# A nanobody against the C-terminal helix of a HicA family toxin

The surface covered by the binder is an acidic stretch of helix near the target's C-terminus, together with the loop that follows it. The target is a type II toxin-antitoxin system HicA family toxin from an Anaerolineae bacterium, and the binder is a 126-residue nanobody. All structures and binding outcomes here are computed predictions, with no laboratory measurement behind them.

Target sequence: MTRKQKRLQRIRNNPKNVHPDDLQRILEDHGFELVRIRGSHHAFAGFVGREERNITIPIHSKVVKTVYVREVLALIDEIEALSEDGTSHDEA

Starting nanobody: QVQLQESGGGLVQAGGSLRLSCAASERIENLLVVGWFRQGPGKEREFAAAILLTGDSTYYADSVKGRFTISRDNDKNTVYLQMNSLKPDDTAVYYCAAIRPGSSGRIFRASGYDYWGQGTQVTVSS

Co-folded model of the target and the binder:
């Protein structure tokens, strides 16, 4: 299991204790970029398959509310399911 | 553990239509993907179609694009495969399969699916 896969698995195993930096990193690992901050709202943009998607995460503290962690994890599930490389959960 | 049961297979003339059903033992909203694979005589199991249940995005093998349509009915816990303009080459056992959220699944590969039905035979005669 790669560093990226281990990071993602740690978040999946404990979604109630996730720092915003870790959540942003797994989004960036999956091709999403932070494109806007308005107040507490951090907007990310990227692709799911060939479709452009946006996700906005409210960040008020050093721990992201679990509901938003689960939204990011669901997005990542979609991205990973659509990968055509059946061997590359790893950056070899 | 999800149980999947296919139905709707049978014998149909070339150019005809058939609708397959995949009934799930739990709510399909709790699944990530439901897909259809098929295995023709002497061939390997191949991807046919899938629906991403977090939205309604659909995906098709090139050989079935424009002829097959995958859809769902959450109230009936069922995913459908509408197959139009059927050809003899579509003759196969059709399998329904599913991926759970949080799995490291792959939508286009049989090895990426966690749960499988027992299959339903579709035979297209000329």

Numbering runs sequentially along each chain and follows no antibody scheme. Mutations are always in the binder. Each variant is built on the running best, initially the starting nanobody, and compared with it.

## The CDR loops along the helix

The first variant combines L32W, L52I, Y59L and S103A. Binder L32 in CDR1 rests against target D77, while L52 and Y59 in CDR2 lie against target E78 and L82, respectively. S103 in CDR3 has no lasting contact. In simulations of the complex, this variant binds far less favorably than the running best. It has no reliable placement on the target, and the loss cannot be assigned to any one mutation.

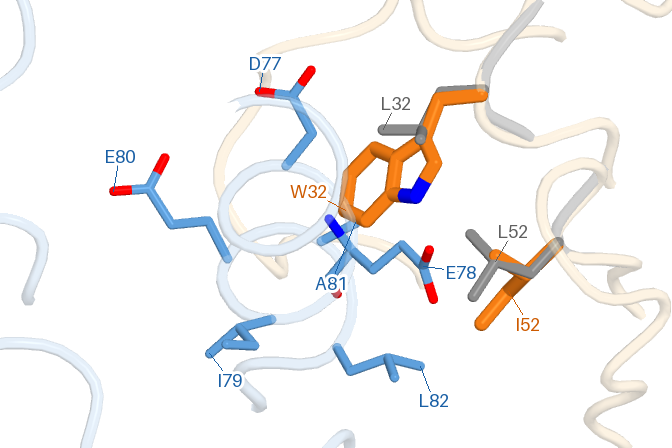
L32W and L52I overlaid on the earlier design's pose beside target D77 to L82, with old side chains in gray, new ones in orange and target residues in blue. Only one of the repeated predictions is pictured each time, with dashes for its possible hydrogen bonds; the description keeps to bonds found in a majority of the models.

L32Y alone replaces the leucine against target D77 with a phenol ring. With this mutation, the complex is predicted to be much less stable. The binder's position becomes uncertain, possibly because a rigid ring cannot fit where the smaller leucine meets the helix.

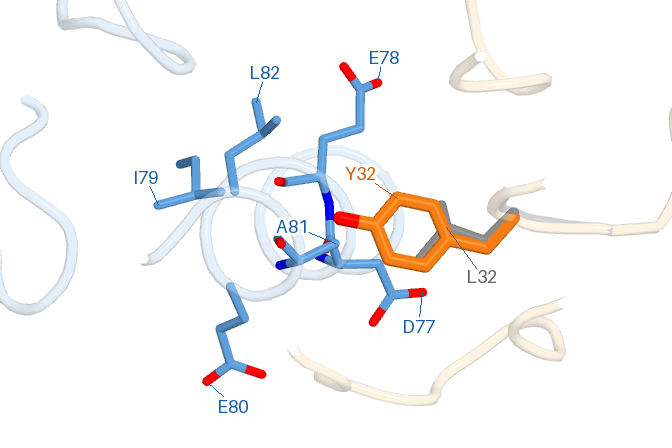
L32Y overlaid on the earlier pose, with target D77 to L82.

G102E adds an acidic side chain to a CDR3 glycine whose backbone hydrogen-bonds to target D77. Versus the running best, it is predicted to bind far worse. No dependable pose emerges. A carboxylate beside D77 may be repelled, and any side chain restricts the backbone shapes open to glycine.

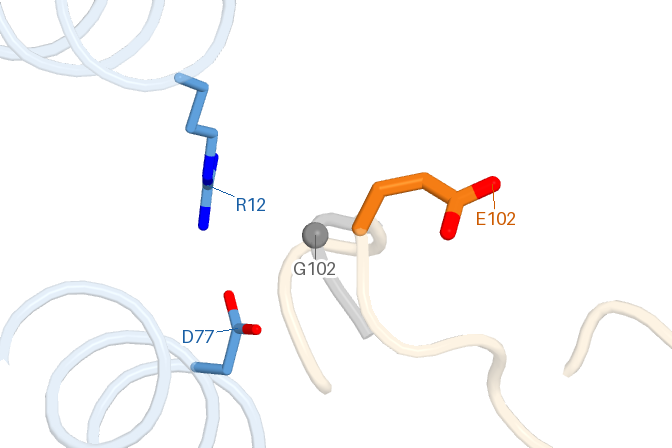
G102E superimposed on the earlier pose, near target R12 and D77.

The next variant carries Y59F, S104W, G105R and R106N. Binder Y59 contacts target L82, S104 grazes R12, and G105 brushes E80 and A81. Binder R106 hydrogen-bonds to the backbone of target E80 and lies against S83. So modified, the binder is expected to engage the target far less readily. Its placement is unresolved. Large residues at 104 and 105 could distort CDR3, though the other mutations may also contribute.

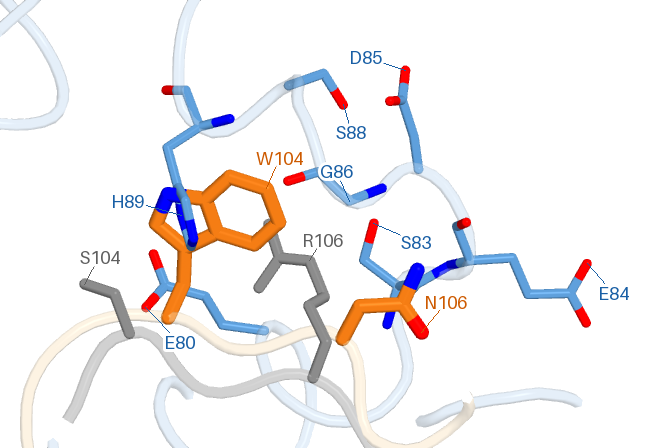
S104W and R106N overlaid on the earlier pose, with target residues including E80, S83, E84 and D85.

L32F tests a ring without a hydroxyl in place of the leucine touching target D77. The computed verdict is greatly weakened binding relative to the running best. The pose is again uncertain. Since phenylalanine and tyrosine each fare badly alone, aromatic bulk is a likelier cause than the hydroxyl, which also fits the variant containing tryptophan.

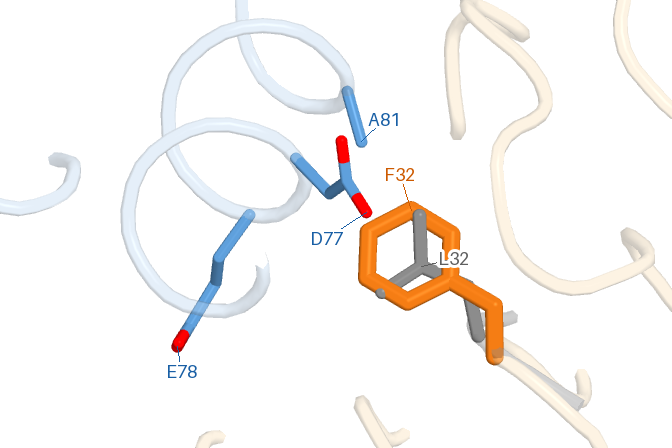
L32F beside target D77, E78 and A81.

L52I, P101T, G102L and S103N are introduced together. Binder L52 sits against target E78, P101 only skims D77, the G102 backbone bonds to D77, and S103 has no steady partner. The predicted effect is that binding gets much weaker. No trustworthy contacts can be read. Rewriting a proline-glycine pair probably reshapes CDR3, but the four effects are not separable.

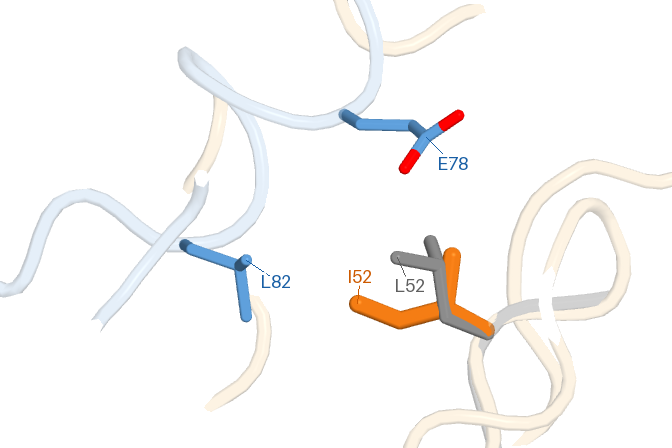
L52I superimposed on the earlier pose, with target E78 and L82.

## CDR3 and CDR2 around the helix end

S104E replaces a CDR3 serine that lightly touches target R12. In simulations, the variant binds far less favorably than the running best. It lacks a well-defined pose. Although glutamate might pair with R12, the surrounding site is acidic, so the added charge or length may cost more than such a pairing returns.

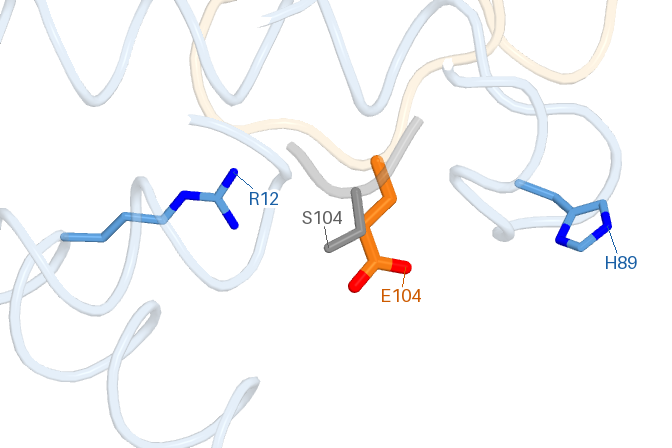
S104E with target R12 and H89.

G102M places a flexible, uncharged side chain on the glycine that bonds to target D77. The modelled complex becomes much less stable. The binder has no settled position. Because methionine is as unwelcome as glutamate, charge alone is an insufficient explanation, and the position probably needs glycine's small size or backbone freedom.

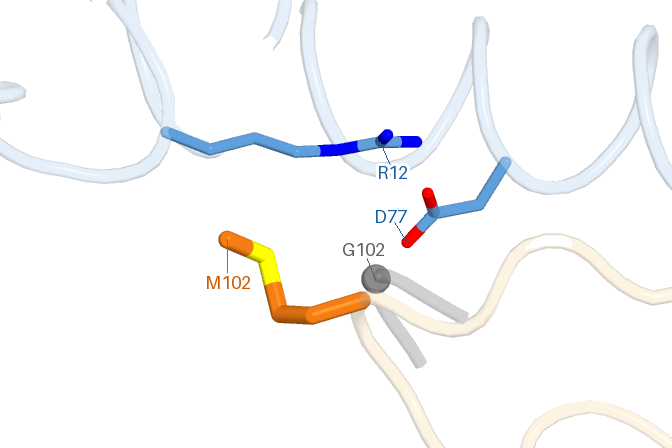
G102M overlaid on the earlier pose, near target R12 and D77.

Another variant joins Y59N, P101V, S104T and I107L. Binder Y59 covers target L82, while P101 and S104 make slight contact with D77 and R12, respectively. Binder I107 shares a backbone-to-backbone hydrogen bond with target A81 and presses against A81 and L82. Against the running best, the combination is computed to bind far worse. Its pose is unreliable. Less nonpolar cover for L82 is one possible cause, though no mutation is isolated.

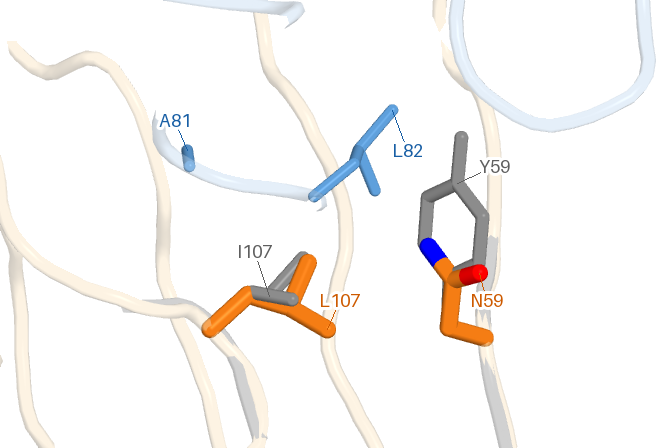
I107L and Y59N superimposed on the earlier pose, with target A81 and L82.

R106Y exchanges the arginine that reaches the target's E80 backbone and S83 for an aromatic residue. The binder is now predicted to bind much less readily. No clear binding arrangement is found. A stiff ring may be unable to follow the path of a flexible polar chain around the helix end.

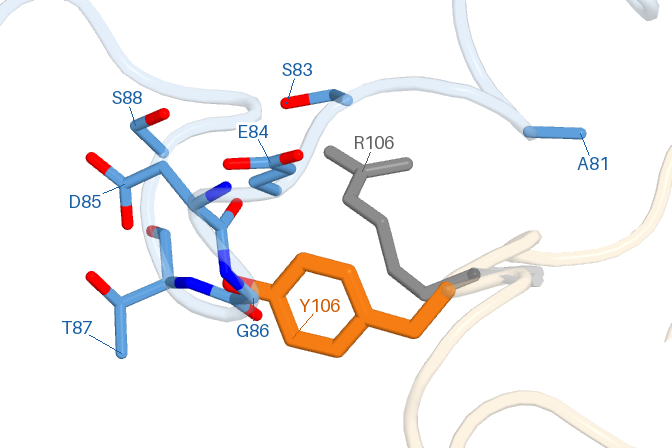
R106Y overlaid on the earlier pose, with target A81 and S83 to S88.

L32F, T54S, R106Y and F108W are then combined. Binder L32 contacts target D77, and T54 in CDR2 both touches and hydrogen-bonds to E78. R106 meets target E80 and S83, and F108 lies on L82. Computed binding is sharply weakened relative to the running best. The placement is uncertain. L32F and R106Y each cause a large predicted loss alone, so little is learned about T54S or F108W.

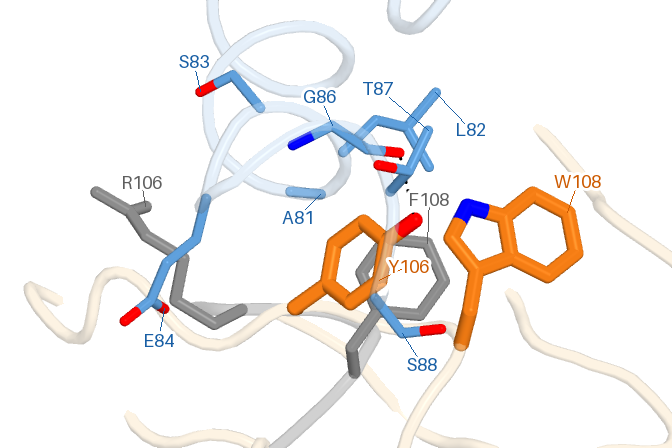
R106Y and F108W with target residues including A81, L82, S83 and E84.

Y59L by itself shortens the CDR2 side chain lying against target L82. Its expected effect is much weaker binding. The pose cannot be established. Leucine is nonpolar but may lack the reach and flat face of tyrosine. A role for the hydroxyl remains possible, since phenylalanine appears here only in an unfavorable combination.

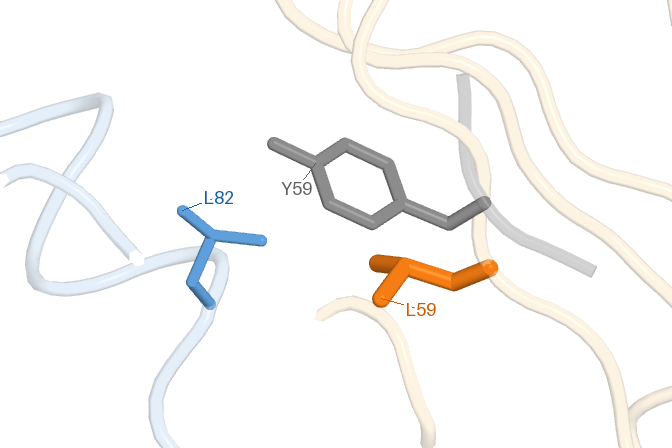
Y59L beside target L82.

## The interface edges and the loop after the helix

E29D, T54S, R106K and I107L are all conservative mutations. Binder E29 in CDR1 has no persistent contact, T54 bonds to target E78, R106 meets E80 and S83, and I107 holds A81 and L82. In simulations, this variant binds about as favorably as the running best, which is retained.

The pose shifts, and D29 remains without a steady partner. Binder S54 keeps the hydrogen bond to target E78, K106 the one to the E80 backbone, and L107 the backbone bond with A81. All three lose the packing of their predecessors. Preserving the hydrogen bonds may be enough to keep the binder on this site.

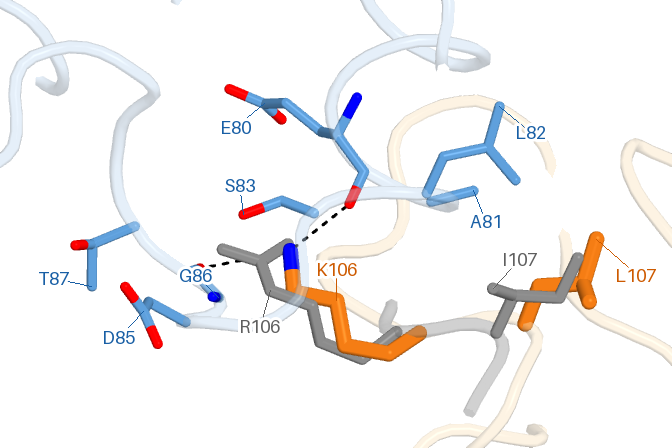
R106K and I107L with target E80 to S83 and D85 to T87.

S57F enlarges a CDR2 serine that only grazes target E51. With this mutation, the complex is expected to be far less stable. No credible pose remains. The faint original contact does not explain so large a loss, although a ring could crowd the interface or disturb CDR2.

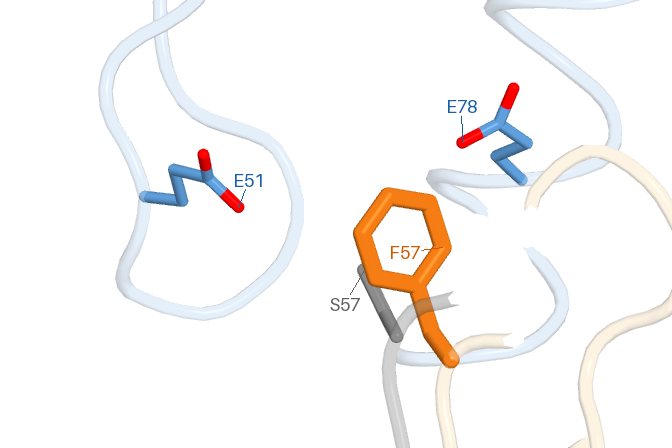
S57F with target E51 and E78.

R106K, I107L, F108Y and R109K alter consecutive CDR3 residues. Binder R106 contacts target E80 and S83, I107 contacts A81 and L82, F108 rests on L82, and R109 brushes D85. Versus the running best, this variant is predicted to bind better. It becomes the running best, and all four mutations are carried forward.

Binder K106 now lies along target S83, E84 and D85 and hydrogen-bonds to the E84 backbone. L107 retains the backbone bond with A81 and the contact with L82. Y108 leaves L82 to lie against E84, hydrogen-bonding to that residue and to the S83 backbone, while K109 just touches E84. The gain plausibly comes from fuller engagement of the polar loop. The new tyrosine hydroxyl would suit that surface, but no variant isolates it.

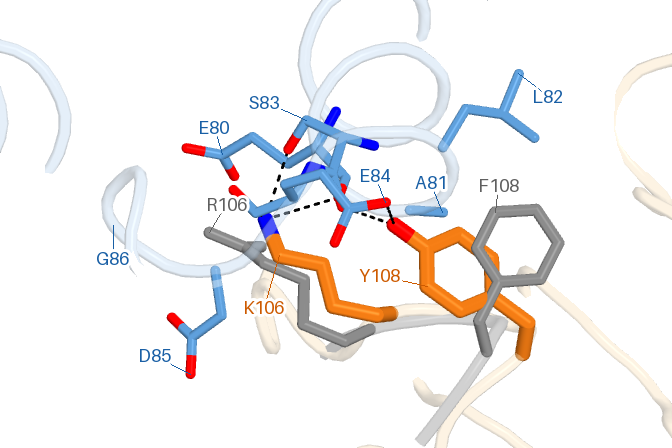
R106K and F108Y with target E80 to G86.

On this background come V33I, K106S, L107Y and Y108L. Binder V33 in CDR1 skims target A81, K106 runs along S83 to D85, L107 holds A81 and L82, and Y108 bonds to S83 and E84. The resulting binder is predicted to bind far less readily. It has no reliable pose. Lost polar reach at 106 and 108, or added bulk at 33 and 107, could be responsible.

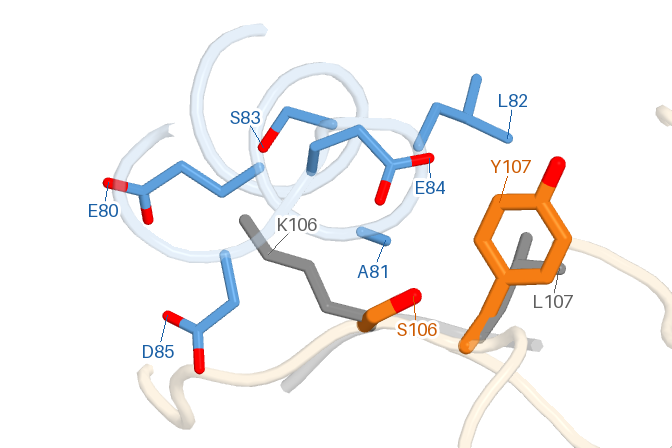
K106S and L107Y overlaid on the earlier pose, with target E80 to D85.

L52Y, P101E, G102A and S104R form the next variant. In the running best, binder L52 touches target E78 and L82, P101 brushes D77, the G102 backbone bonds to D77, and S104 hydrogen-bonds to E80. The modelled result is greatly weakened binding. The pose is indeterminate. This agrees with every other replacement of G102, though it does not show that alanine alone is too large.

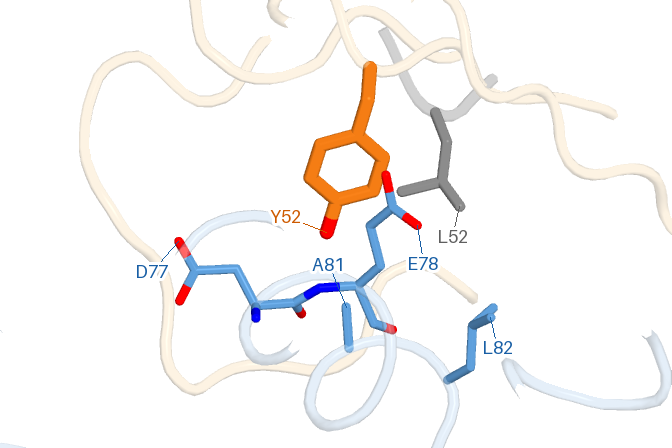
L52Y with target D77, E78, A81 and L82.

K106Q substitutes a neutral amide for the lysine that lies along target S83 to D85 and bonds to the E84 backbone. The predicted effect is that binding gets much stronger, and this variant becomes the running best. Binder Q106 concentrates on target S83, resting against it and hydrogen-bonding to both its backbone and its side chain. An amide can donate and accept hydrogen bonds, whereas lysine only donates, which may suit this serine. Positive charge appears unnecessary here despite the acidic neighbors.

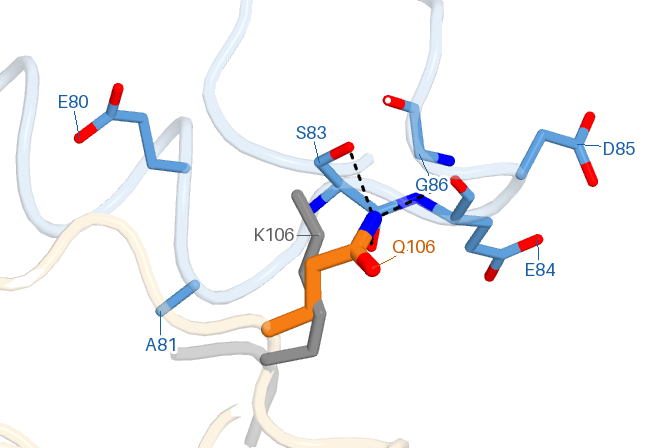
K106Q with target E80, A81 and S83 to G86.

## The resulting complex

The best design overall carries R106Q, I107L, F108Y and R109K relative to the start. It is predicted to bind far better than the starting nanobody, and its interface is modelled with confidence.

Final nanobody: QVQLQESGGGLVQAGGSLRLSCAASERIENLLVVGWFRQGPGKEREFAAAILLTGDSTYYADSVKGRFTISRDNDKNTVYLQMNSLKPDDTAVYYCAAIRPGSSGQLYKASGYDYWGQGTQVTVSS

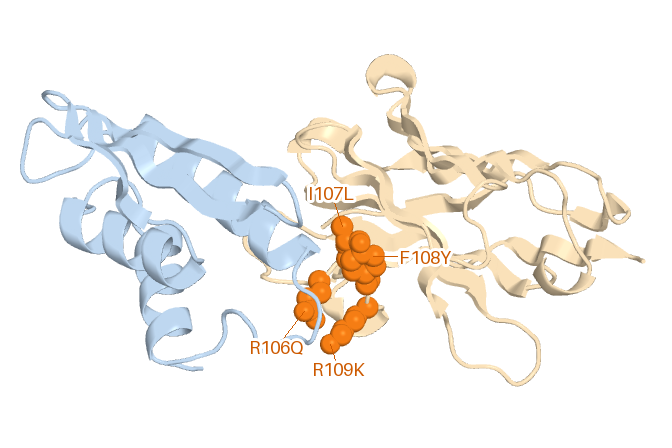
The whole final complex, with the target in pale blue, the binder in pale orange and side chains that differ from the start as orange spheres.

## What the predictions favor on this surface

Along the helix, the predictions favor keeping the starting residues. Binder L32 meets target D77 with a moderate aliphatic side chain, and Y59 covers L82 with an aromatic one. L52 and T54 flank target E78, with T54 supplying a hydrogen bond that serine can also make. L52 is never changed alone, so its requirements are less certain.

In CDR3, they favor glycine at 102, whose backbone bonds to target R12 and D77 in the final complex, and a small polar residue at 104, where serine bonds to R12 and E80. Position 107 suits an aliphatic residue that contacts target A81 and L82 while its backbone pairs with A81.

At the following loop, the clearest preference is for glutamine at 106, matched to target S83. Y108 rests against target E84 in the final complex without its earlier hydrogen bonds. Its individual benefit, like those of L107 and K109, is unestablished.

The predictions argue against aromatic rings at 32, 57 and 106, leucine at 59, glutamate at 104 and replacement of G102. Even lightly contacting positions can be sensitive, and the computed gains come from modest changes in the CDR3 segment facing the helix end and loop.